User: What surface of the target does this minibinder cover? The target is an 8-oxo-dGTP diphosphatase from Bacillota.

Target sequence: MRMPLPVMAAIIQQGDQVLLCQRKEGALAGKWEFPGGKIENGETPEECLVREIQEELGITIQVGDIFQAVHSHYEHGDFLIIGYLARHVSGEITLRVHSACAWVDCRQLDNYDLADANIPIARSLKEKCNSTRTGVGSDGGTN

Starting binder: DDTEFLRELMRRFREEGGNYIAAFFMFFIIVESVEEGVDEEEFLERAEEYFEERGYELSEPTREFVAELFREFRRFRRRQ

A model of the two together, with the target as the first chain:
């Protein structure tokens, strides 16, 4: 059994928008992704994402719950992508490893050339976003 | 779904003081084993192989823990 490499991904939210980042180099250069990285020994997944996002984008995030896990088969290896919901807390985005970033409406994610592993996540986000907008009548209240 | 099972597995690993990288690998082994239709004995051999490759044995409490997770996920998938 070939064991996939676990990779943490942050679905960084601001209202109905999420942050996509464009890969600068490597086999997937030019593809868009949810930013993140490899978990290290002694880290929680949440610590990994806070560290990776600070290193890559210079911002502070608060990490929420697991949104989706995707097993992806690439020519260069297998990956288990674990997408965590997160929200932007503070800081201005500084591109340290990506060529571009964009805040993208959850319904428009499929307009971006996403890395394969991120496509199911984007699809699920679009479905969730459409469900809350077009769902049965609003409950209107606060709890 | 597989994500809901992963959330539950992570919750239990946090309670046990487990290694999060090991939790992700165990999630993968369980899902693949159930999808392939292997029985519990073969699942446990795969799990033991993973731990052996990392230089230690699957303790009896941990063995029962992962066997229960496998049975739970298998029951869930059979209803789907």
């Amino acid at each position: 059994m070939r064991m996939p490499l676990p990779v943490m991904a942050a679905i960084i939210q601001q209202g109905d928008q999420v942050l996509l980042c464009q890969r600068k180099e490597g086999a997937l250069a030019g593809k868009w992704e949810f930013p993140g990285g490899k978990i290290e020994n002694g880290e929680t997944p949440e610590e990994c994402l806070v560290r990776e996002i600070q290193e890559e984008l210079g911002i502070t995030i608060q990490v929420g719950d697991i949104f989706q896990a995707v097993h992806s088969h690439y020519e260069h290896g297998d990956f288990l992508i674990i997408g965590y919901l997160a929200r932007h807390v503070s800081g201005e985005i500084t591109l340290r490893v990506h060529s571009a970033c964009a805040w993208v409406d959850c319904r428009q994610l499929d307009n971006y050339d996403l890395a394969d592993a991120n496509i199911p996540i984007a699809r699920s986000l679009k479905e969730k976003c459409n469900s809350t907008r077009t769902g049965v009548g609003s409950d209107g209240g606060t709890n | 779904d597989d994500t809901e099972f992963l959330r539950e597995l992570m919750r239990r690993f946090r309670e046990e003081g487990g290694n999060y990288i090991a939790a992700f690998f165990m999630f993968f082994i369980i899902v693949e084993s159930v999808e392939e239709g292997v029985d519990e004995e073969e699942f446990l051999e795969r799990a033991e192989e993973y731990f052996e490759e990392r230089g230690y044995e699957l303790s009896e409490p941990t063995r029962e823990f992962v066997a229960e997770l496998f049975r739970e996920f298998r029951r869930f998938r059979r209803r789907q």

Reply: It covers a largely nonpolar patch of strands, nearby loops and the start of a helix. The binder's first helix lies against target I66, I82 and P45, with a salt bridge to E46. Its second helix reaches from around target P45, across P6 and M8, to the N-terminal M1 and M3. All structures and outcomes here come from prediction, not from laboratory measurement.

User: What happens if the binder takes F25Y and F27M?

Reply: The modelled interaction gets weaker. Y25 rests on target M3 and P6 as phenylalanine does, while M27 gives up a faint touch on A69 and L80. The added hydroxyl may suit these nonpolar neighbors poorly, but either change could be responsible.

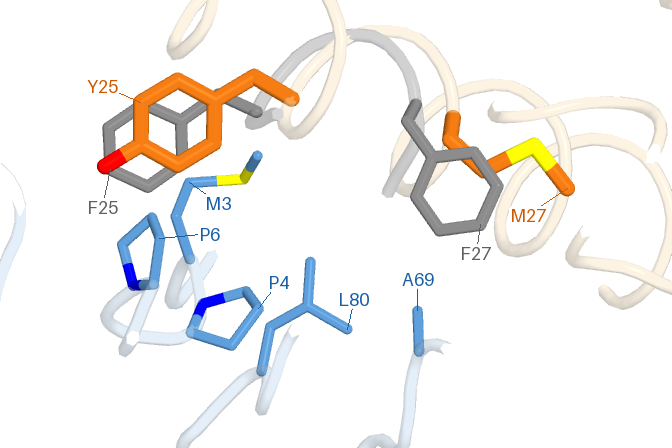
F25Y and F27M near target M3, P6, A69 and L80, with old side chains gray, new ones orange and target residues blue. Here and below, any dashes link polar atoms that lie close in one sampled model; a bond that most other predictions lack is treated as absent in the text.

User: What about R14E with F24H?

Reply: This is a far poorer predicted binder, with no reliable placement on the target. In the parent sequence, R14 pairs with target E46, and F24 sits among P6, M8, P45 and I82. Charge repulsion at the first site and a polar ring at the second could both contribute.

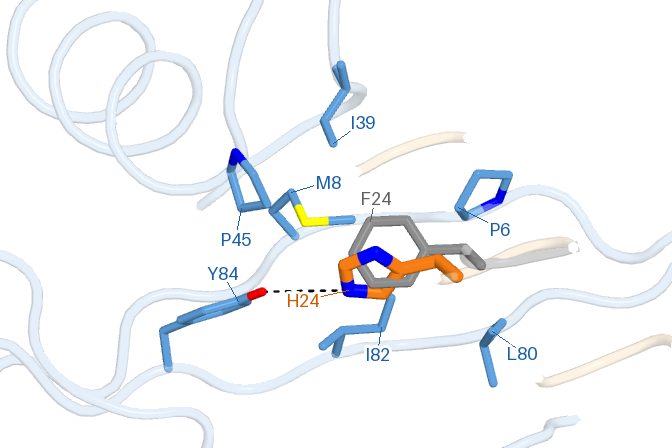
F24H beside target P6, M8, P45 and I82.

User: And A47V with A67R?

Reply: The pair is predicted to be tolerated, scarcely altering the result. Neither binder position holds a lasting target contact before or after. The parent sequence stays.

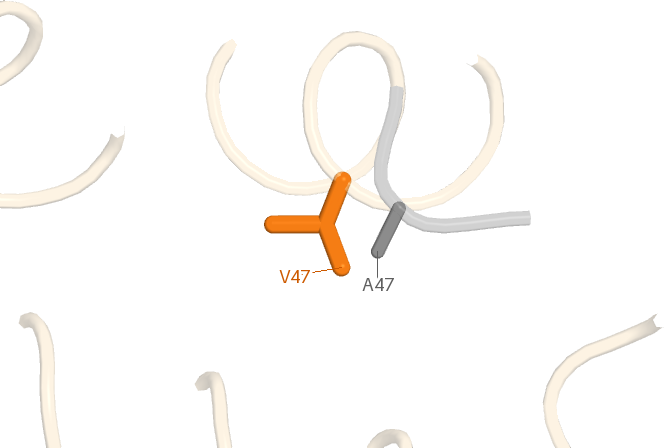
A47V, with no target residue close enough to draw.

User: How do F24W and F28Q fare?

Reply: They are computed to be highly unfavorable, leaving the binding arrangement uncertain. Tryptophan may crowd the space F24 occupies, while glutamine removes the ring that lies against target M1, M3, P4 and H71.

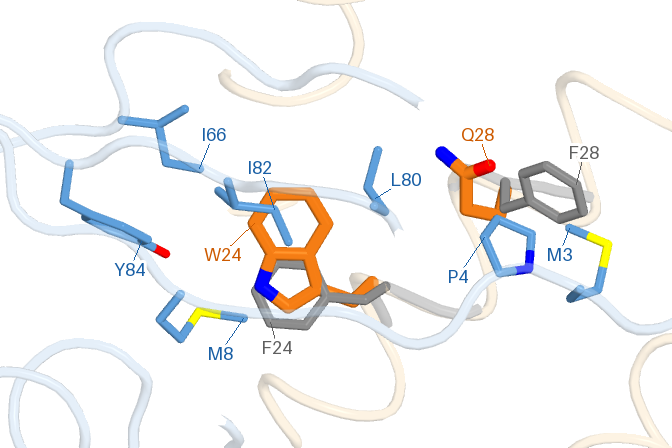
F24W and F28Q near target M3, P4, M8 and I82.

User: Suppose the step is F24K and S33W.

Reply: The modelled interaction gets much weaker, and no convincing complex emerges. Binder S33 has no regular target partner to lose. Lysine at 24 would bring a charge among nonpolar side chains, a plausible cost, though W33 cannot be excluded.

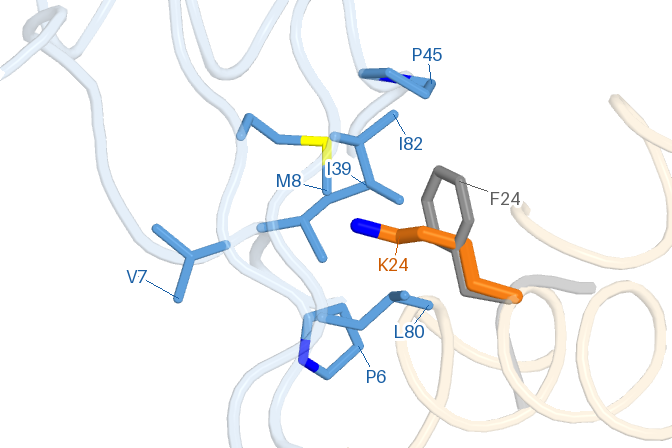
F24K, laid onto the earlier design's pose, near target P6, M8, P45 and I82.

User: What does T3Y with F24W do?

Reply: It is predicted to be severely damaging, with no dependable docking. Binder T3 only brushes target I66 through A69, and tyrosine is much larger. Both tryptophan variants lose their placement, which suggests limited room at 24, although each carries a second change.

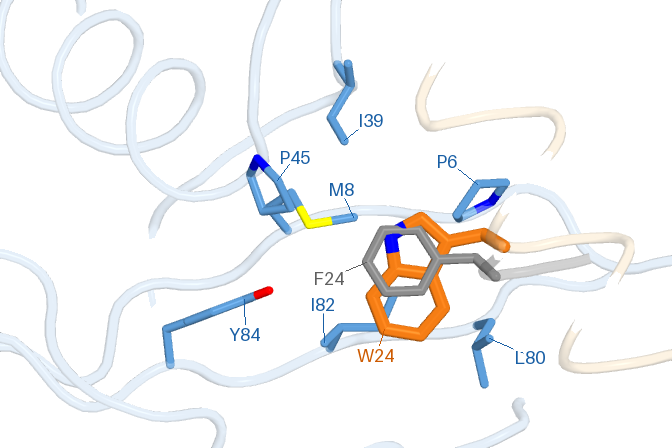
F24W among target P6, M8, P45 and I82.

User: How about R14H and F24Y?

Reply: These give a much poorer predicted binder whose position is unresolved. Histidine is shorter than arginine and mostly neutral, so it is unlikely to preserve the salt bridge to target E46. Tyrosine also adds a hydroxyl to a largely nonpolar site.

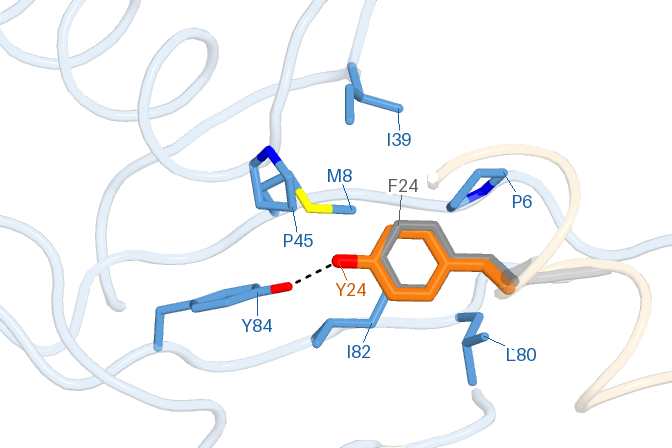
F24Y near target P6, M8, I82 and Y84.

User: What comes of F25Y with F27I?

Reply: The combination is computed to be very unfavorable. The parent's F25 contacts with target M3 and P6 give way to an uncertain pose. Y25 stays docked alongside M27, so isoleucine at 27 seems to add a cost, perhaps because its branched shape suits a helix less well.

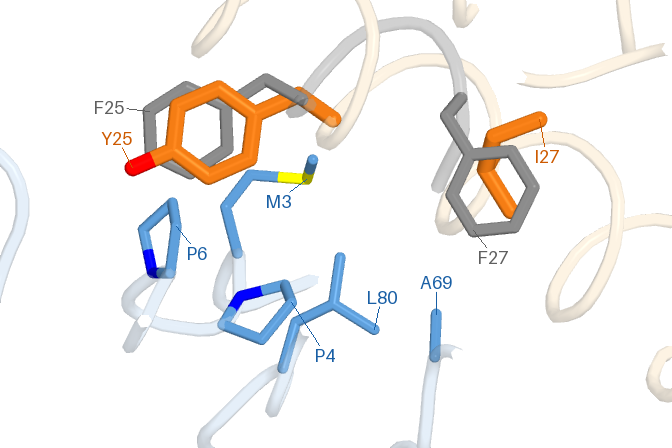
F25Y and F27I near target M3, P6, A69 and L80.

User: And if the changes are R14L and R46Y?

Reply: The modelled interaction weakens. L14 cannot form the salt bridge with target E46, and binder position 46 stays clear of the target. Binder F27 settles onto target A69, but R7 loses its packing against I66. The missing charge pair is a likely contributor.

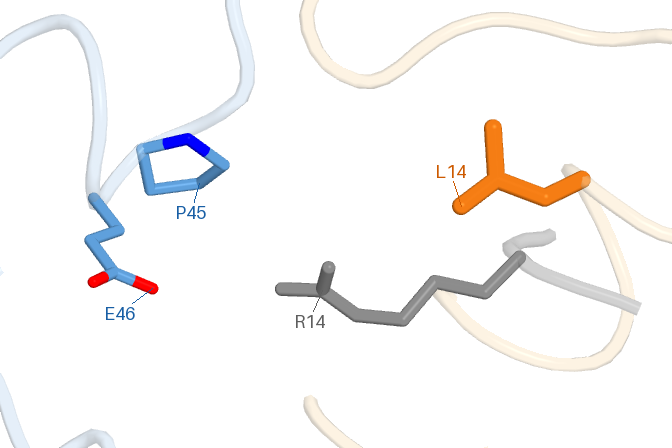
R14L beside target P45 and E46.

User: What about Y20H with R46V?

Reply: Predicted binding is essentially unchanged, so neither is carried forward. H20 covers target T44 and P45 as tyrosine does, suggesting that a smaller, polar ring can serve here. Binder position 46 again makes no sustained contact.

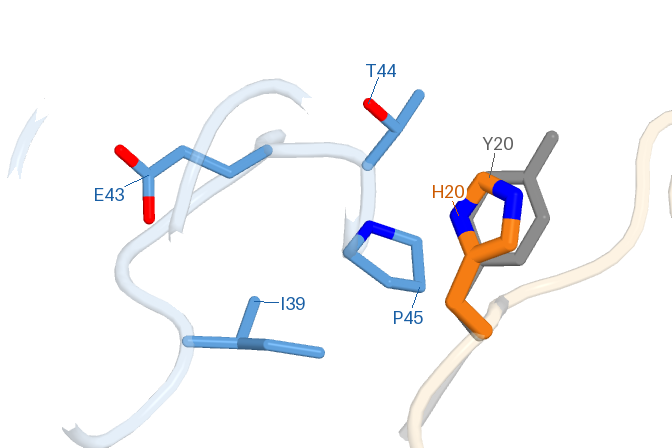
Y20H near target E43, T44 and P45.

User: How does F25L with A67R turn out?

Reply: The modelled interaction gets stronger, and both changes enter the parent sequence. L25 keeps target M3 and P6 and also reaches P4. Binder M10 picks up target I66 as R7 loses its packing there. R67 stays off the interface and makes little difference alongside A47V, so leucine's fit is the likelier explanation.

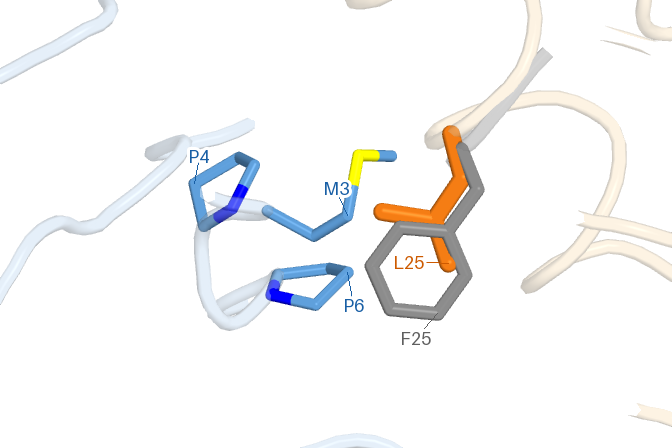
F25L against target M3, P4 and P6.

User: What do Y50V and E64R do from there?

Reply: They are predicted to be advantageous, and both are kept. V50, on the third helix, touches target M3 as tyrosine does, while position 64 has no stable target contact. Binder F24 gains target I39. Less bulk near M3 may let the binder settle, but the two changes are not separated.

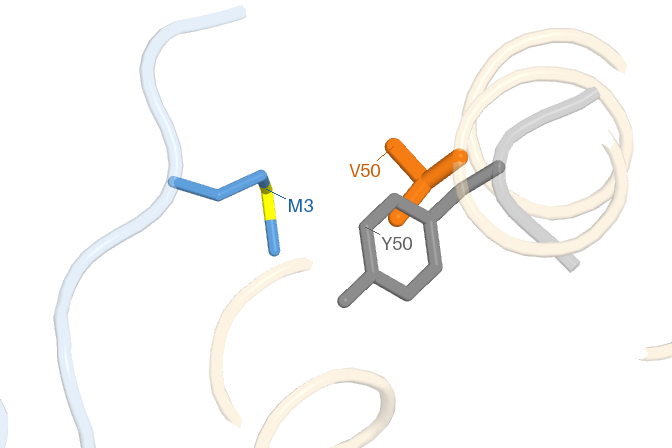
Y50V beside target M3.

User: What happens with F24Y and E36D?

Reply: The result is a far poorer predicted binder. Y24 makes a hydrogen bond to target Y84 and keeps P6, M8 and I82, but loses I39 and P45. D36 drops a marginal touch on target M1, while binder R14 regains its bridge to E46. The new polar contacts apparently do not make up for what is lost.

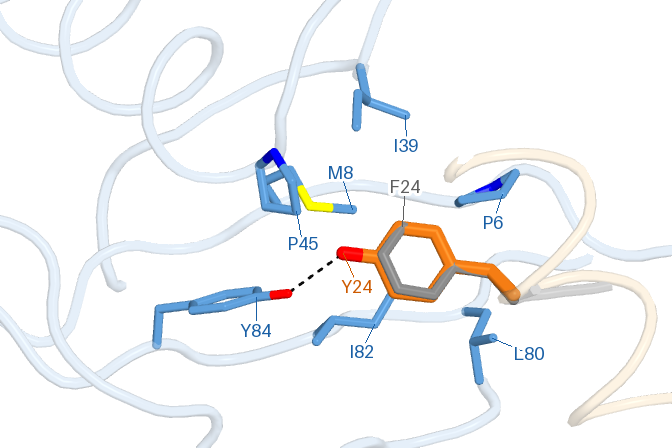
F24Y among target P6, M8, I39, P45, I82 and Y84.

User: And Y20F with I29E?

Reply: That step is predicted to be very damaging, and the binder has no trustworthy pose. Phenylalanine retains a ring at the position facing target T44 and P45. Glutamate puts a charge where I29 meets target M1 and M3, making it the more plausible cause, though it is never seen alone.

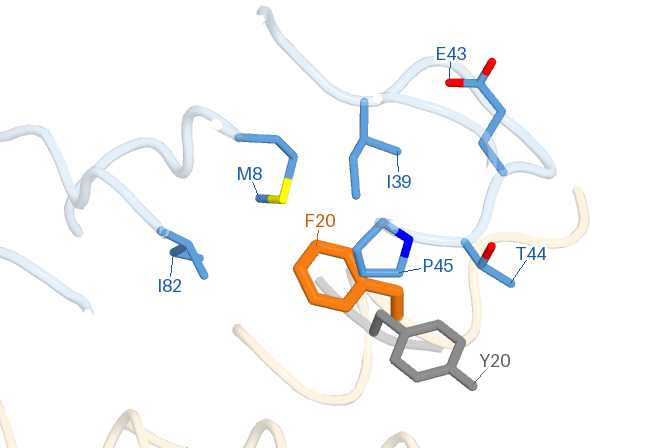
Y20F near target I39, E43, T44 and P45.

User: What if Y20H is paired with F24M?

Reply: The modelled interaction gets weaker. Both new residues keep their predecessors' target partners. Binder M10 loses target I66, and R14 recovers the bridge to E46. Since H20 is tolerated in an earlier step, methionine's flexibility may be the cost, but the contacts offer no clear explanation.

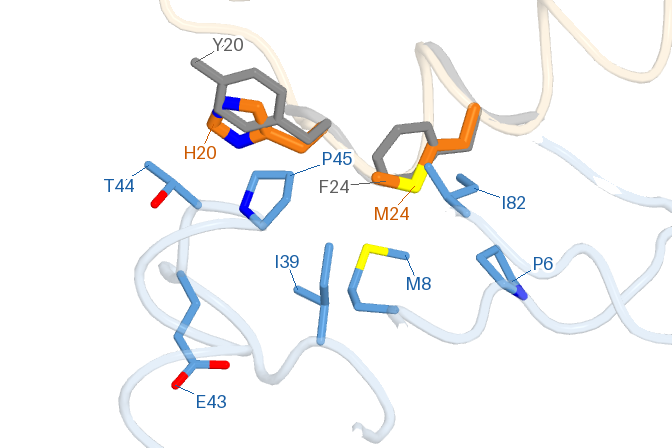
F24M and Y20H near target P6, M8, T44, P45 and I82.

User: How do T3V and F24S fare?

Reply: They make a better predicted binder and join the parent sequence. V3 adds target F67 to threonine's contacts with I66 and Q68. S24 keeps only P6, giving up M8, I39, P45 and I82. Binder Y20 gains target E43, and M10 loses I66. Valine may pack better, or serine may relieve crowding and let the helices reseat. Neither can be credited alone.

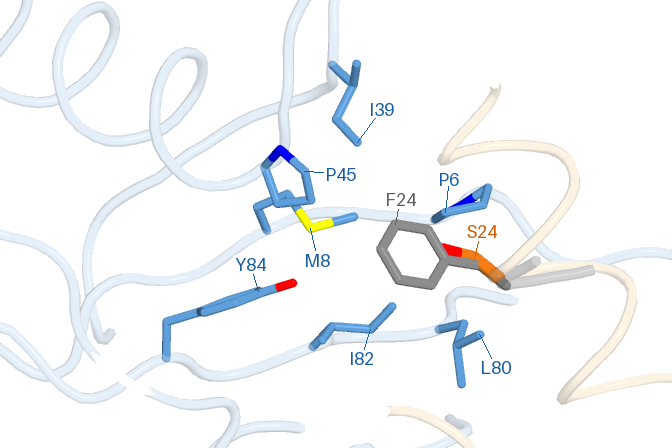
F24S near target P6, M8, I39, P45 and I82.

User: What about L25F with R79S?

Reply: This is computed to be strongly unfavorable. F25 touches target M3 and P6 just as leucine does, position 79 stays away from the target, and binder F27 gains L80. These contacts do not explain the drop, though it agrees with the earlier hint that leucine suits position 25 better than a ring.

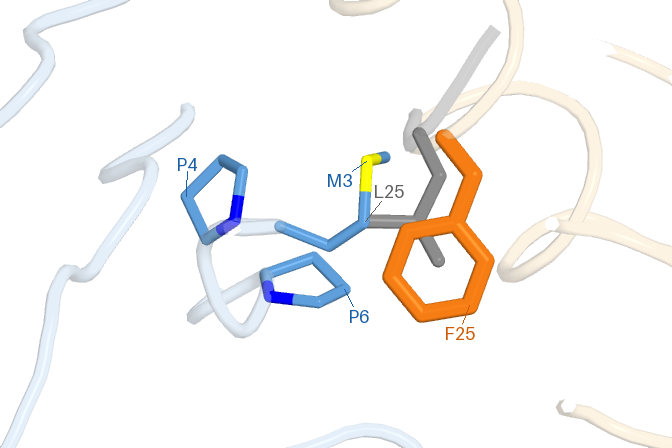
L25F beside target M3, P4 and P6.

User: Which design is best overall?

Reply: The one carrying T3V, F24S, F25L, Y50V, E64R and A67R. It is a far better predicted binder than the start, and its interface is modelled with confidence.

Final sequence: DDVEFLRELMRRFREEGGNYIAASLMFFIIVESVEEGVDEEEFLERAEEVFEERGYELSEPTRRFVRELFREFRRFRRRQ

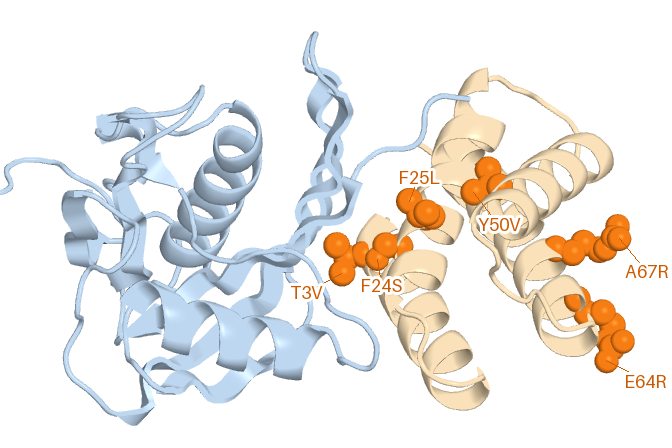
The whole final complex, with the target pale blue, the binder pale orange and side chains that differ from the start as orange spheres.

User: So what does this target want from a binder?

Reply: The predictions favor nonpolar cover over the target's N-terminal stretch, from M1 to P6. Binder L25, F28, I29 and V50 supply it, with R46 also resting on M1. On the first helix, V3 and L6 cover the region around target I66, and R7 hydrogen-bonds to that residue's backbone. Target P45 takes binder M10 and a ring at 20, either tyrosine or histidine, while E46 favors the positive charge of R14.

At binder position 24, the favored design has a small serine, seen only together with V3. Phenylalanine is workable there, whereas variants with tryptophan, tyrosine, histidine or lysine are predicted to bind much more weakly, and the methionine variant also falls behind. The predictions further argue against rings at 25, polar or charged replacements at 28 and 29, and losing arginine at 14, with the caution that each of these comes paired with another change.